# Nanobody variants against a Planctomycetota BON domain protein

Target, a BON domain protein from Planctomycetota (possibly one domain of it): MAQIRANFVRGRKVRSHSSKHSPANPEPLSARVERIIRRFGFEGVHVSSDQSWHVTLTGIVDDVNDRALLVAIARTTPGVTVVRSEITVSKPN

Starting nanobody, numbered sequentially along the chain: EVKLVESGGGLVQPGGSLRLSCAASGFVYRIIFWAWYRQTPGKQRDLVADILKSGDTEYGDSVKGRFTISRDNTKNTVYLQMNSLKPEDTAVYYCTAIQPVSKSSGPLPASWGQGTQVTVSS

Folding the sequences together gives this model.
């Protein structure tokens, strides 16, 4: 039940401008996922995204549990609809 | 699976305070990451705050200094203390939690609560 659909928000041709809320730049989806991954200490893992909603994880981790954790991190990031793992496990558990 | 229930939202005047809670129940093993996000109509969810098992925290720029995230490991609950509330804090607030591999093997799906409304208006 818990999965929230990641749909919304479409600004079409918005000429907004001065709604100067604090820092405006929305972080790219892949960068948001990657930042969280780095805070967990996975420095050899990289994230890319296509067409805004699919992310792909690449890199090397020590065991399968780390790979599973990385997928969970990506899935909980708002906007991500599909997670593809291309992560290699270097030390079988 | 883990079930998350947010509570504590409501209507409050500018300058006021609220404390949100999000309790995890069901198949809880060891939660290592909690986060609060918020969403206003027509926009994507924005990070409000997160906390890792290590105690490391991160805050969105617009709430830094006013909001504090904390957790209670014995109750599997995360909190968001919101002080000095402003009208622009009006949003639906969602929590999410991540735990590693559970005893039932394989990663558990990420869970989100259904959200709690916070409205700040005079």
């Amino acid at each position: 039940m818990a999965q929230i659909r990641a749909n919304f928000v479409r600004g079409r041709k918005v000429r907004s401008h001065s709604s100067k809320h604090s820092p405006a730049n929305p972080e790219p989806l892949s960068a948001r996922v990657e930042r969280i991954i780095r805070r967990f200490g996975f420095e050899g893992v990289h994230v890319s995204s296509d067409q805004s909603w699919h992310v792909t994880l690449t890199g090397i981790v020590d065991d399968v549990n780390d790979r599973a954790l990385l997928v969970a991190i990506a899935r909980t990031t708002p906007g991500v609809t599909v997670v593809r793992s291309e992560i290699t496990v270097s030390k079988p558990n | 699976e883990v079930k998350l229930v947010e509570s504590g939202g409501g209507l409050v005047q500018p300058g006021g305070s609220l404390r949100l809670s999000c309790a995890a129940s069901g198949f809880v093993y060891r939660i290592i990451f909690w986060a609060w996000y918020r969403q206003t109509p027509g926009k994507q969810r924005d990070l409000v705050a997160d906390i890792l098992k290590s105690g490391d925290t991160e805050y969105g720029d617009s709430v830094k200094g006013r909001f504090t995230i904390s957790r209670d490991n014995t109750k599997n609950t995360v909190y968001l203390q919101m002080n000095s509330l402003k009208p622009e804090d009006t949003a639906v607030y969602y929590c999410t939690a991540i735990q590693p591999v559970s005893k039932s093997s394989g990663p558990l799906p990420a869970s989100w609560g259904q959200g709690t409304q916070v409205t700040v208006s005079s």

All structures and outcomes below were predicted by a model, and none was measured experimentally.

## The central hydrophobic contacts and acidic CDR2

Mutating binder threonine 96 to isoleucine left predicted affinity about level with the starting design, which remained the baseline. This CDR3 threonine had only grazed target Thr76, whereas isoleucine packed against it in a shifted pose. The closer contact brought no evident benefit.

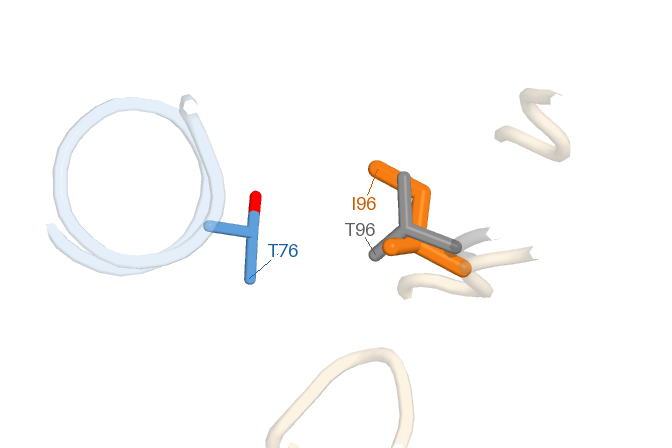
Binder threonine 96 to isoleucine beside target Thr76, with the old side chain gray, the new one orange and target residues blue. Here and below, any dashes link polar atoms that lie close in one sampled model; a bond that most other predictions lack is treated as absent in the text.

Changing binder aspartate 50 to tyrosine made the candidate less likely to bind, by the model. Asp50, in CDR2, had formed a salt bridge with target Arg39, and the variant could not be placed confidently. A bulky, neutral ring was probably a poor substitute for a compact negative charge.

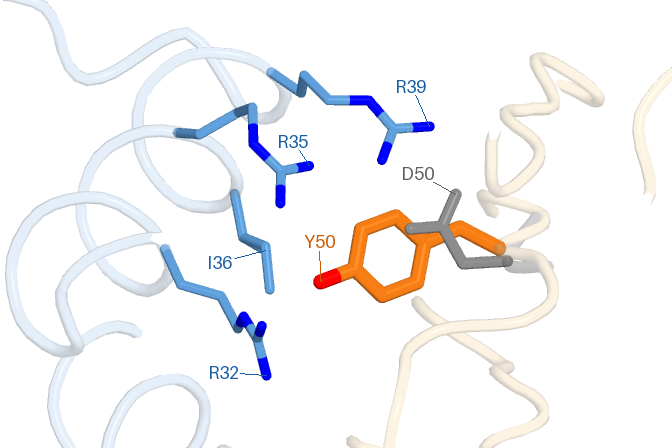
Binder aspartate 50 to tyrosine, overlaid on the earlier pose near target Arg32, Arg35, Ile36 and Arg39.

Predicted affinity decreased on mutating binder isoleucine 98 to arginine. This CDR3 isoleucine had rested against target Ala72, Ile73 and Thr76. No reliable pose emerged for the variant, plausibly because that largely nonpolar patch could not accommodate a long, charged side chain.

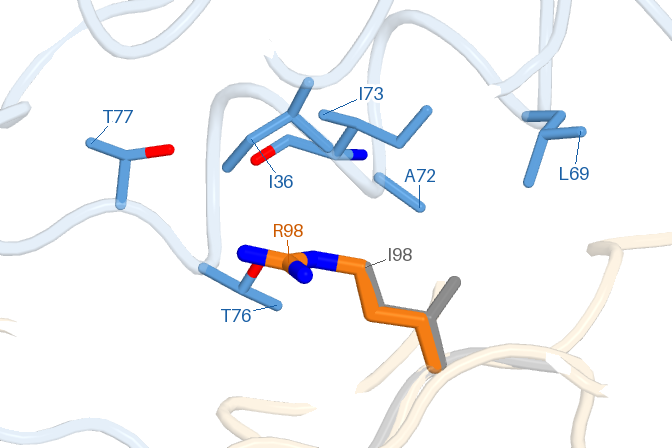
Binder isoleucine 98 to arginine, overlaid on the earlier pose near target Leu69, Ala72, Ile73 and Thr76.

Two CDR3 mutations together, isoleucine 98 to tyrosine and valine 101 to isoleucine, were expected to hurt. Binder Val101 had only brushed target Asn65 and Ala68, and the variant's placement was uncertain. Tyrosine may have crowded the patch around target Ile73, but neither mutation was tested alone.

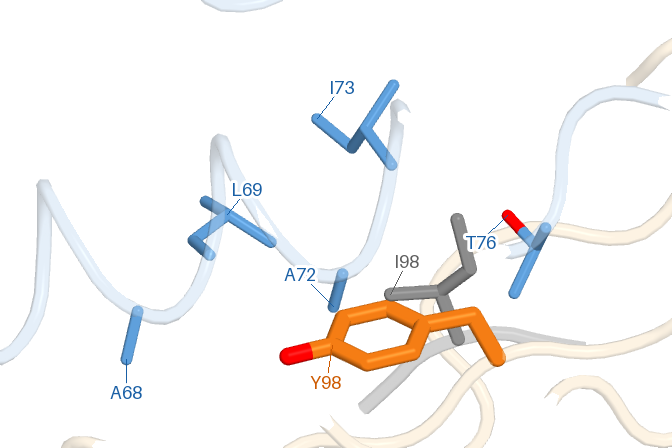
Binder isoleucine 98 to tyrosine, with target Ala68, Leu69, Ala72, Ile73 and Thr76.

Combining aspartate 50 to glutamate with glutamate 58 to glutamine in CDR2 lowered predicted affinity. Both original acids had paired with target Arg39, and binder Glu58 also with target Arg35. The candidate had no dependable pose, which could reflect lengthening one acid, neutralizing the other, or both.

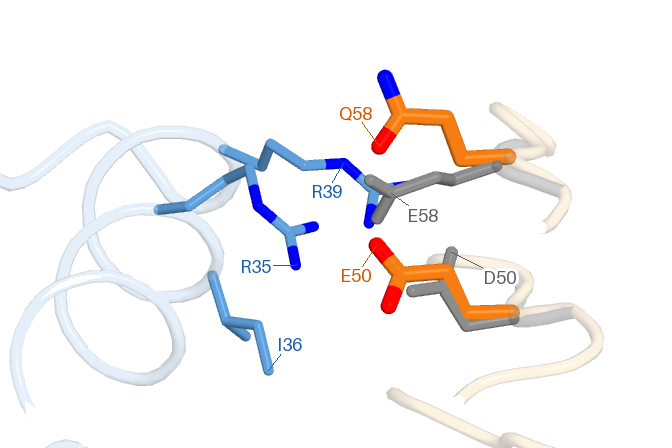
Binder aspartate 50 to glutamate and glutamate 58 to glutamine, overlaid on the earlier pose near target Arg35, Ile36 and Arg39.

With phenylalanine 33 to tryptophan in CDR1, the nanobody was about as likely to bind, by the model. The pose shifted, but either ring lay against target Ile36 and Phe40, suggesting that both aromatics suited this hydrophobic patch. The baseline kept phenylalanine.

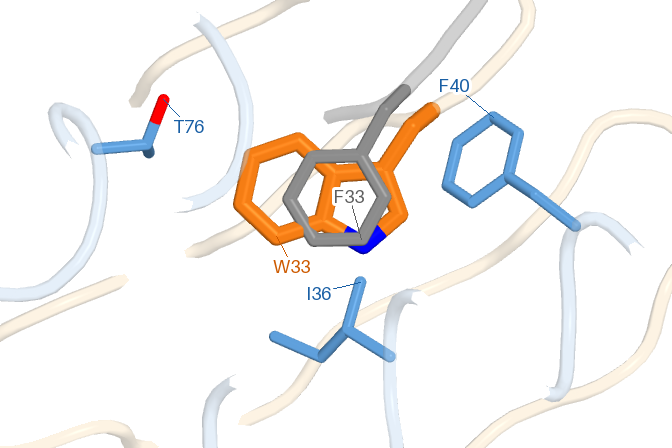
Binder phenylalanine 33 to tryptophan, with target Ile36, Phe40 and Thr76.

Shortening binder glutamate 58 to aspartate was expected to make little difference and was not carried forward. Glutamate had packed against target Arg35 and Arg39 and formed salt bridges with both. In a shifted pose, aspartate kept only the Arg35 bridge, so retaining the charge apparently sufficed here.

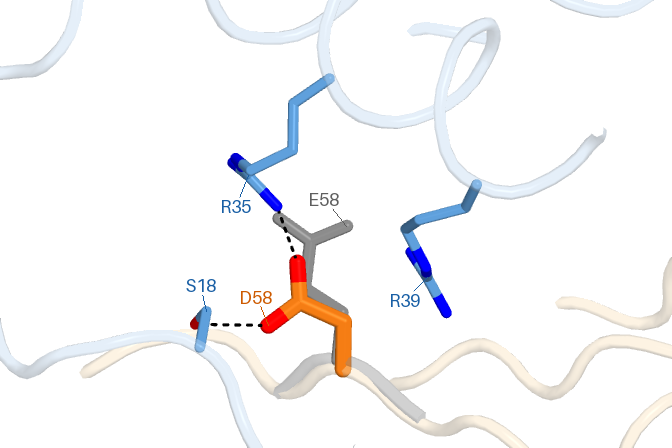
Binder glutamate 58 to aspartate near target Ser18, Arg35 and Arg39, with the old binder overlaid on the new pose.

Mutating binder aspartate 50 to glutamine decreased predicted affinity, and no trustworthy pose was found. Glutamine can form hydrogen bonds, but it is longer and neutral, so it could not reproduce the salt bridge to target Arg39.

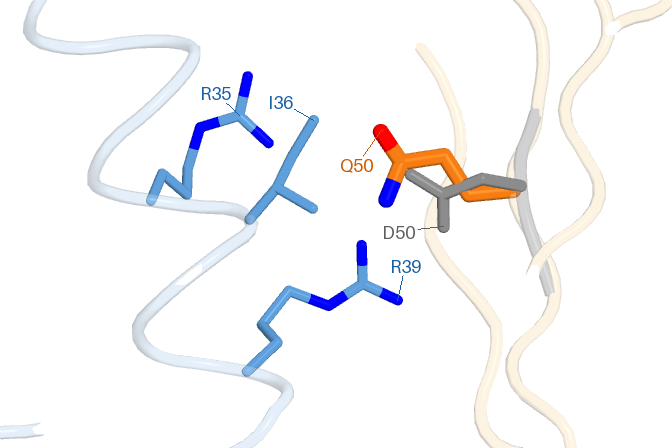
Binder aspartate 50 to glutamine, overlaid on the earlier pose near target Arg35, Ile36 and Arg39.

The candidate carrying glutamate 58 to glycine was less likely to bind, by the model. Glycine removed the side chain that had engaged target Arg35 and Arg39, and the pose was unresolved. Since aspartate had been tolerated, the missing charge was a likely cause, though added flexibility may have contributed.

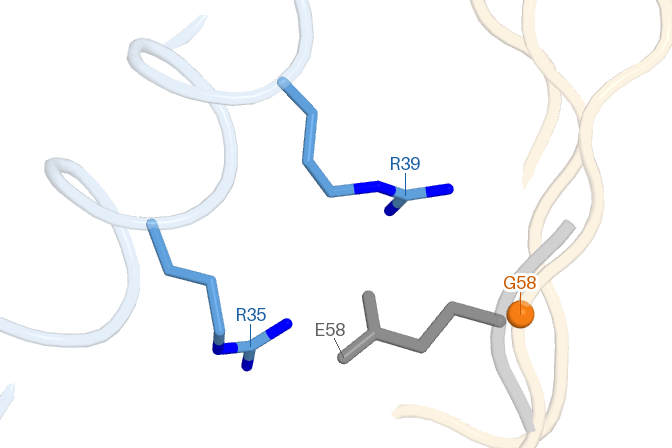
Binder glutamate 58 to glycine, overlaid on the earlier pose near target Arg35 and Arg39.

## The CDR3 loop and the edge of CDR2

Changing binder glycine 106 to proline greatly increased predicted affinity, and this candidate replaced the starting design as the baseline. Glycine had made no steady contact, and proline only skimmed target Asn65 and Ala68. In the shifted pose, however, binder Ser104 gained a backbone hydrogen bond to target Asn65, and binder Pro107 gained packing against target Asn65 and Leu69. Binder Ile32 and Ala110 lost contact with target Phe40 and Thr76, respectively. Proline restricts the backbone and may have held its neighbors in a shape that fitted the target helix.

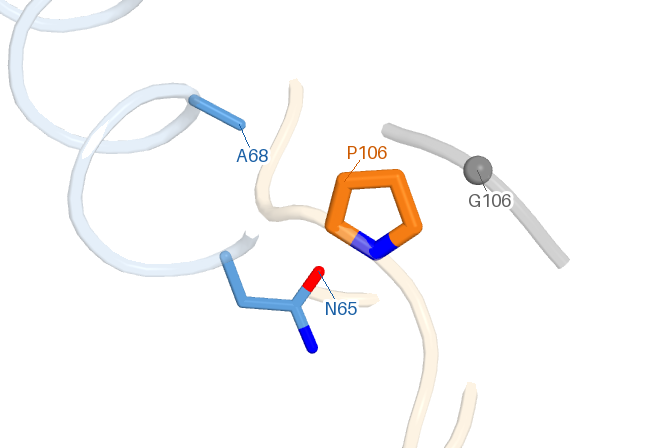
Binder glycine 106 to proline near target Asn65 and Ala68, with the old binder overlaid on the new pose.

Aspartate 56 to serine in CDR2, paired with proline 100 to isoleucine in CDR3, was expected to help, and both entered the baseline. Serine kept a backbone hydrogen bond to target Arg39 and replaced the salt bridge with another hydrogen bond. Binder position 100 had no steady contact before or after. Binder Ile32 and Ala110 regained their contacts, while some CDR3 packing against target Asn65 and Ala72 disappeared. These exchanges did not clearly explain the gain, and neither mutation could be credited alone.

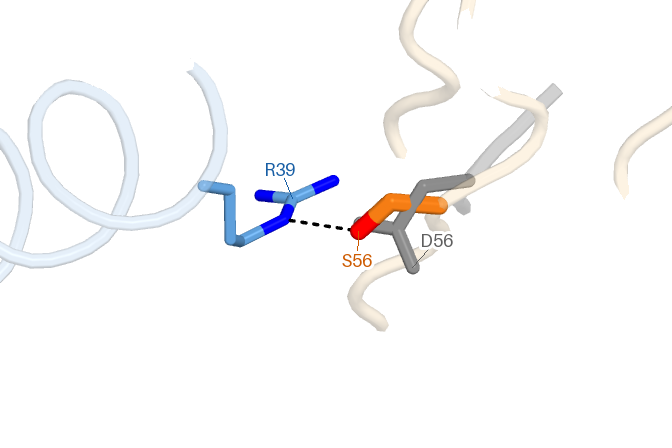
Binder aspartate 56 to serine, with target Arg39.

Predicted affinity fell sharply with proline 106 to aspartate plus proline 107 to valine in CDR3. Aspartate only grazed target Asn65, and valine preserved the packing against target Ala68 and Leu69. Farther away, binder Glu58 lost a salt bridge that it made with target Arg32 in this baseline. Removing both prolines may have loosened the loop, although their effects were not separated.

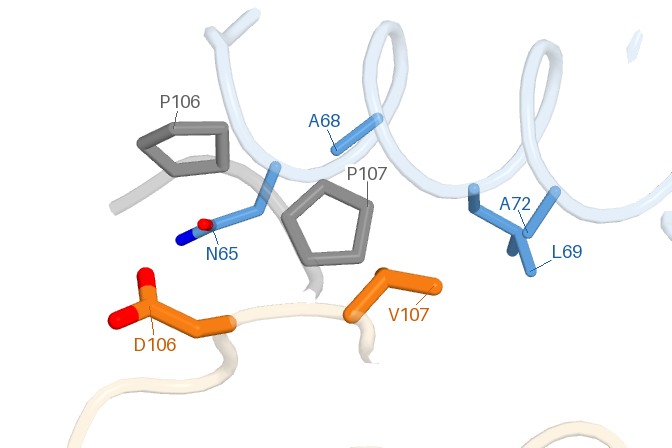
Binder proline 106 to aspartate and proline 107 to valine, with target Asn65, Ala68, Leu69 and Ala72.

## The target's arginine-rich helix and the helix facing CDR3

On its own, binder aspartate 50 to glutamate made binding far less likely, by the model. Aspartate had bridged target Arg32 and Arg39, whereas glutamate bridged Arg35 and Arg39. Target Arg32 also lost its hydrogen bond with binder Tyr37 and its salt bridge with binder Glu58. One extra methylene apparently disrupted this network despite the conserved charge.

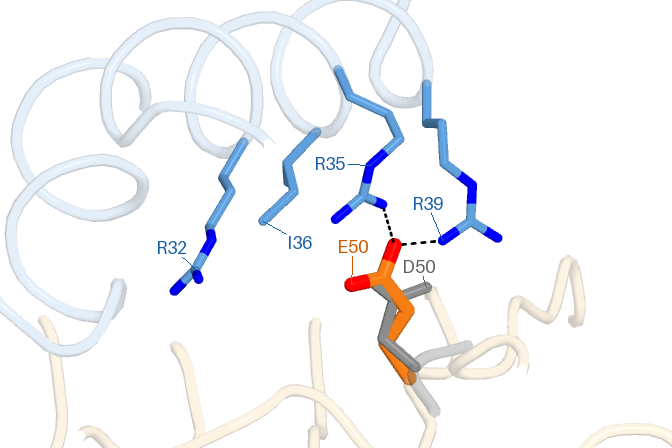
Binder aspartate 50 to glutamate, with target Arg32, Arg35, Ile36 and Arg39.

Leucine 52 to methionine in CDR2 was expected to hurt considerably. Methionine retained contact with target Arg39 and Phe40 and additionally reached Ile36, yet binder Tyr37, Leu47 and Asp50 all lost their hold on target Arg32. The added packing seemingly could not make up for those losses.

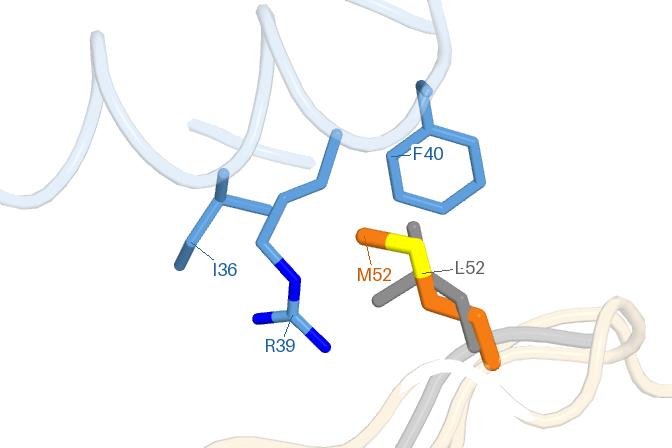
Binder leucine 52 to methionine, with target Ile36, Arg39 and Phe40.

Mutating serine 105 to glycine in CDR3 increased predicted affinity and gave a new baseline. Either residue made only glancing contact with target Asn65. However, binder Ile98 gained packing against target Leu69 and Ala72, as did binder Pro107 against target Asn65, while binder Ile32 and Ala110 lost contacts. Glycine may have permitted a turn that seated the loop better.

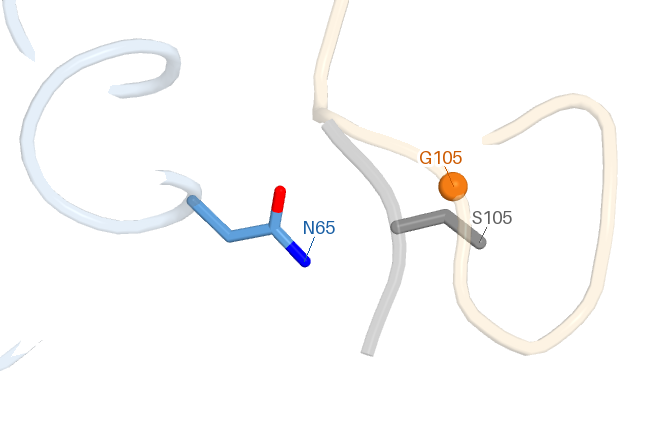
Binder serine 105 to glycine, with target Asn65.

Changing binder glutamate 58 to tryptophan caused a large decrease in predicted affinity. Glutamate had formed salt bridges with target Arg32, Arg35 and Arg39. Tryptophan lay against the latter two without offering a countercharge, and binder Tyr37, Leu47 and Asp50 lost their contacts with target Arg32. Bulk appeared unable to replace charge.

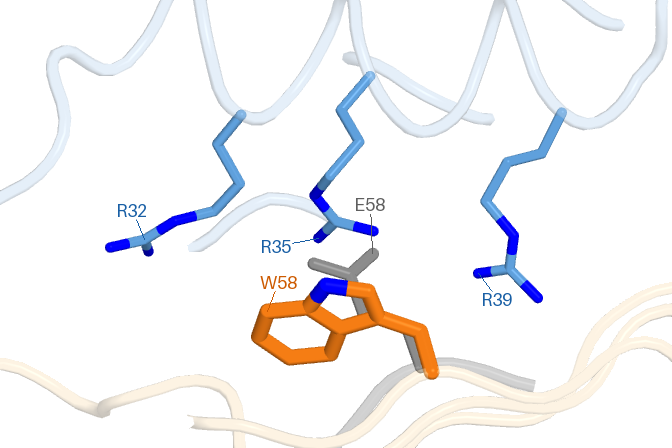
Binder glutamate 58 to tryptophan, with target Arg32, Arg35 and Arg39.

The candidate with glutamate 58 to arginine was much less likely to bind, by the model. It yielded no credible pose, consistent with repulsion between the new positive charge and the three target arginines that glutamate had engaged.

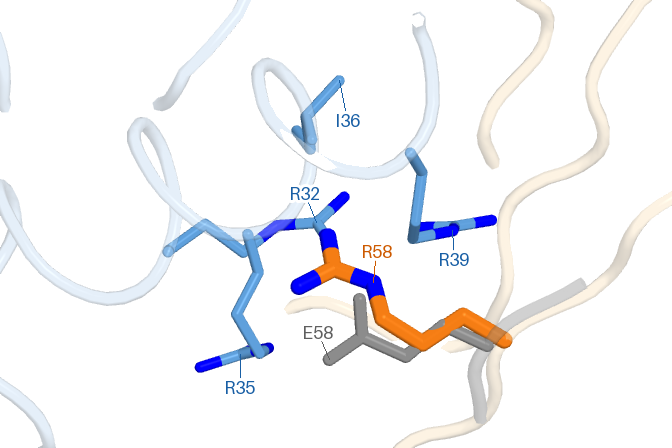
Binder glutamate 58 to arginine, overlaid on the earlier pose near target Arg32, Arg35, Ile36 and Arg39.

Proline 109 to serine in CDR3 was expected to hurt substantially. Proline had nestled against target Ala72 and Arg75, whereas serine made no lasting contact. The pose shifted, separating binder Ile98 from target Leu69 and breaking the contacts of binder Ser104 and Pro107 with target Asn65. The ring probably supplied both packing and support for the loop.

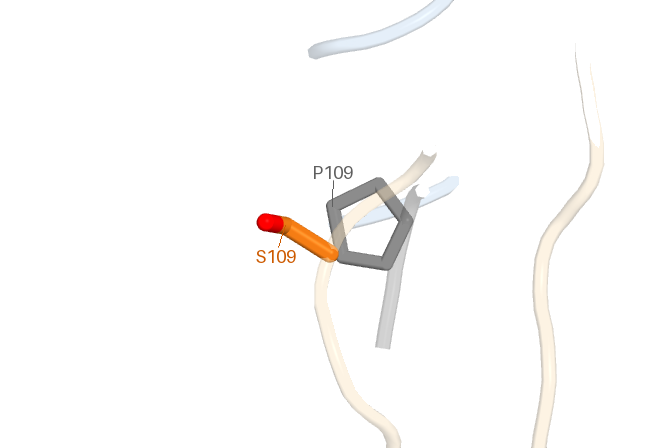
Binder proline 109 to serine, with the old binder overlaid on the new pose and no target residue near enough to draw.

## The whole interface

The best design combined aspartate 56 to serine, proline 100 to isoleucine, serine 105 to glycine and glycine 106 to proline. Its interface was modelled confidently, and its predicted affinity was far above that of the starting nanobody.

Final sequence: EVKLVESGGGLVQPGGSLRLSCAASGFVYRIIFWAWYRQTPGKQRDLVADILKSGSTEYGDSVKGRFTISRDNTKNTVYLQMNSLKPEDTAVYYCTAIQIVSKSGPPLPASWGQGTQVTVSS

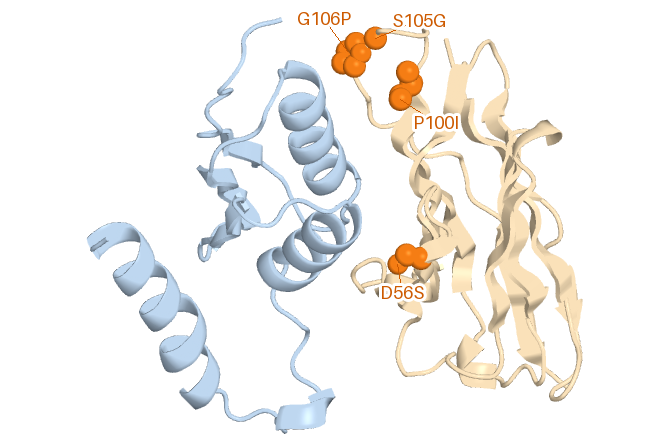
The final complex, with the target pale blue, the binder pale orange and side chains that differ from the start as orange spheres.

Opposite target Arg32, Arg35 and Arg39, the predictions favored two binder acids: specifically aspartate at 50, and glutamate at 58, where aspartate was tolerated in the starting design. Binder framework residues Tyr37 and Leu47 also engaged target Arg32, and lost contacts with that arginine accompanied several large predicted decreases.

For hydrophobic packing, the predictions favored an aromatic at binder position 33 against target Ile36 and Phe40, leucine at 52 against target Arg39 and Phe40, and isoleucine at 98 against target Leu69, Ala72 and Ile73. Binder Tyr37, Arg45 and Trp112 covered target Pro78 but were never varied. In CDR3, shape appeared important, with Gly105, Pro106 and Pro109 each preferred and Pro107 supplying further packing.

The predictions disfavored removing or reversing the charge at binder position 58, neutralizing or lengthening Asp50, methionine at 52, charged or possibly bulky residues at 98, and replacing the prolines between 106 and 109.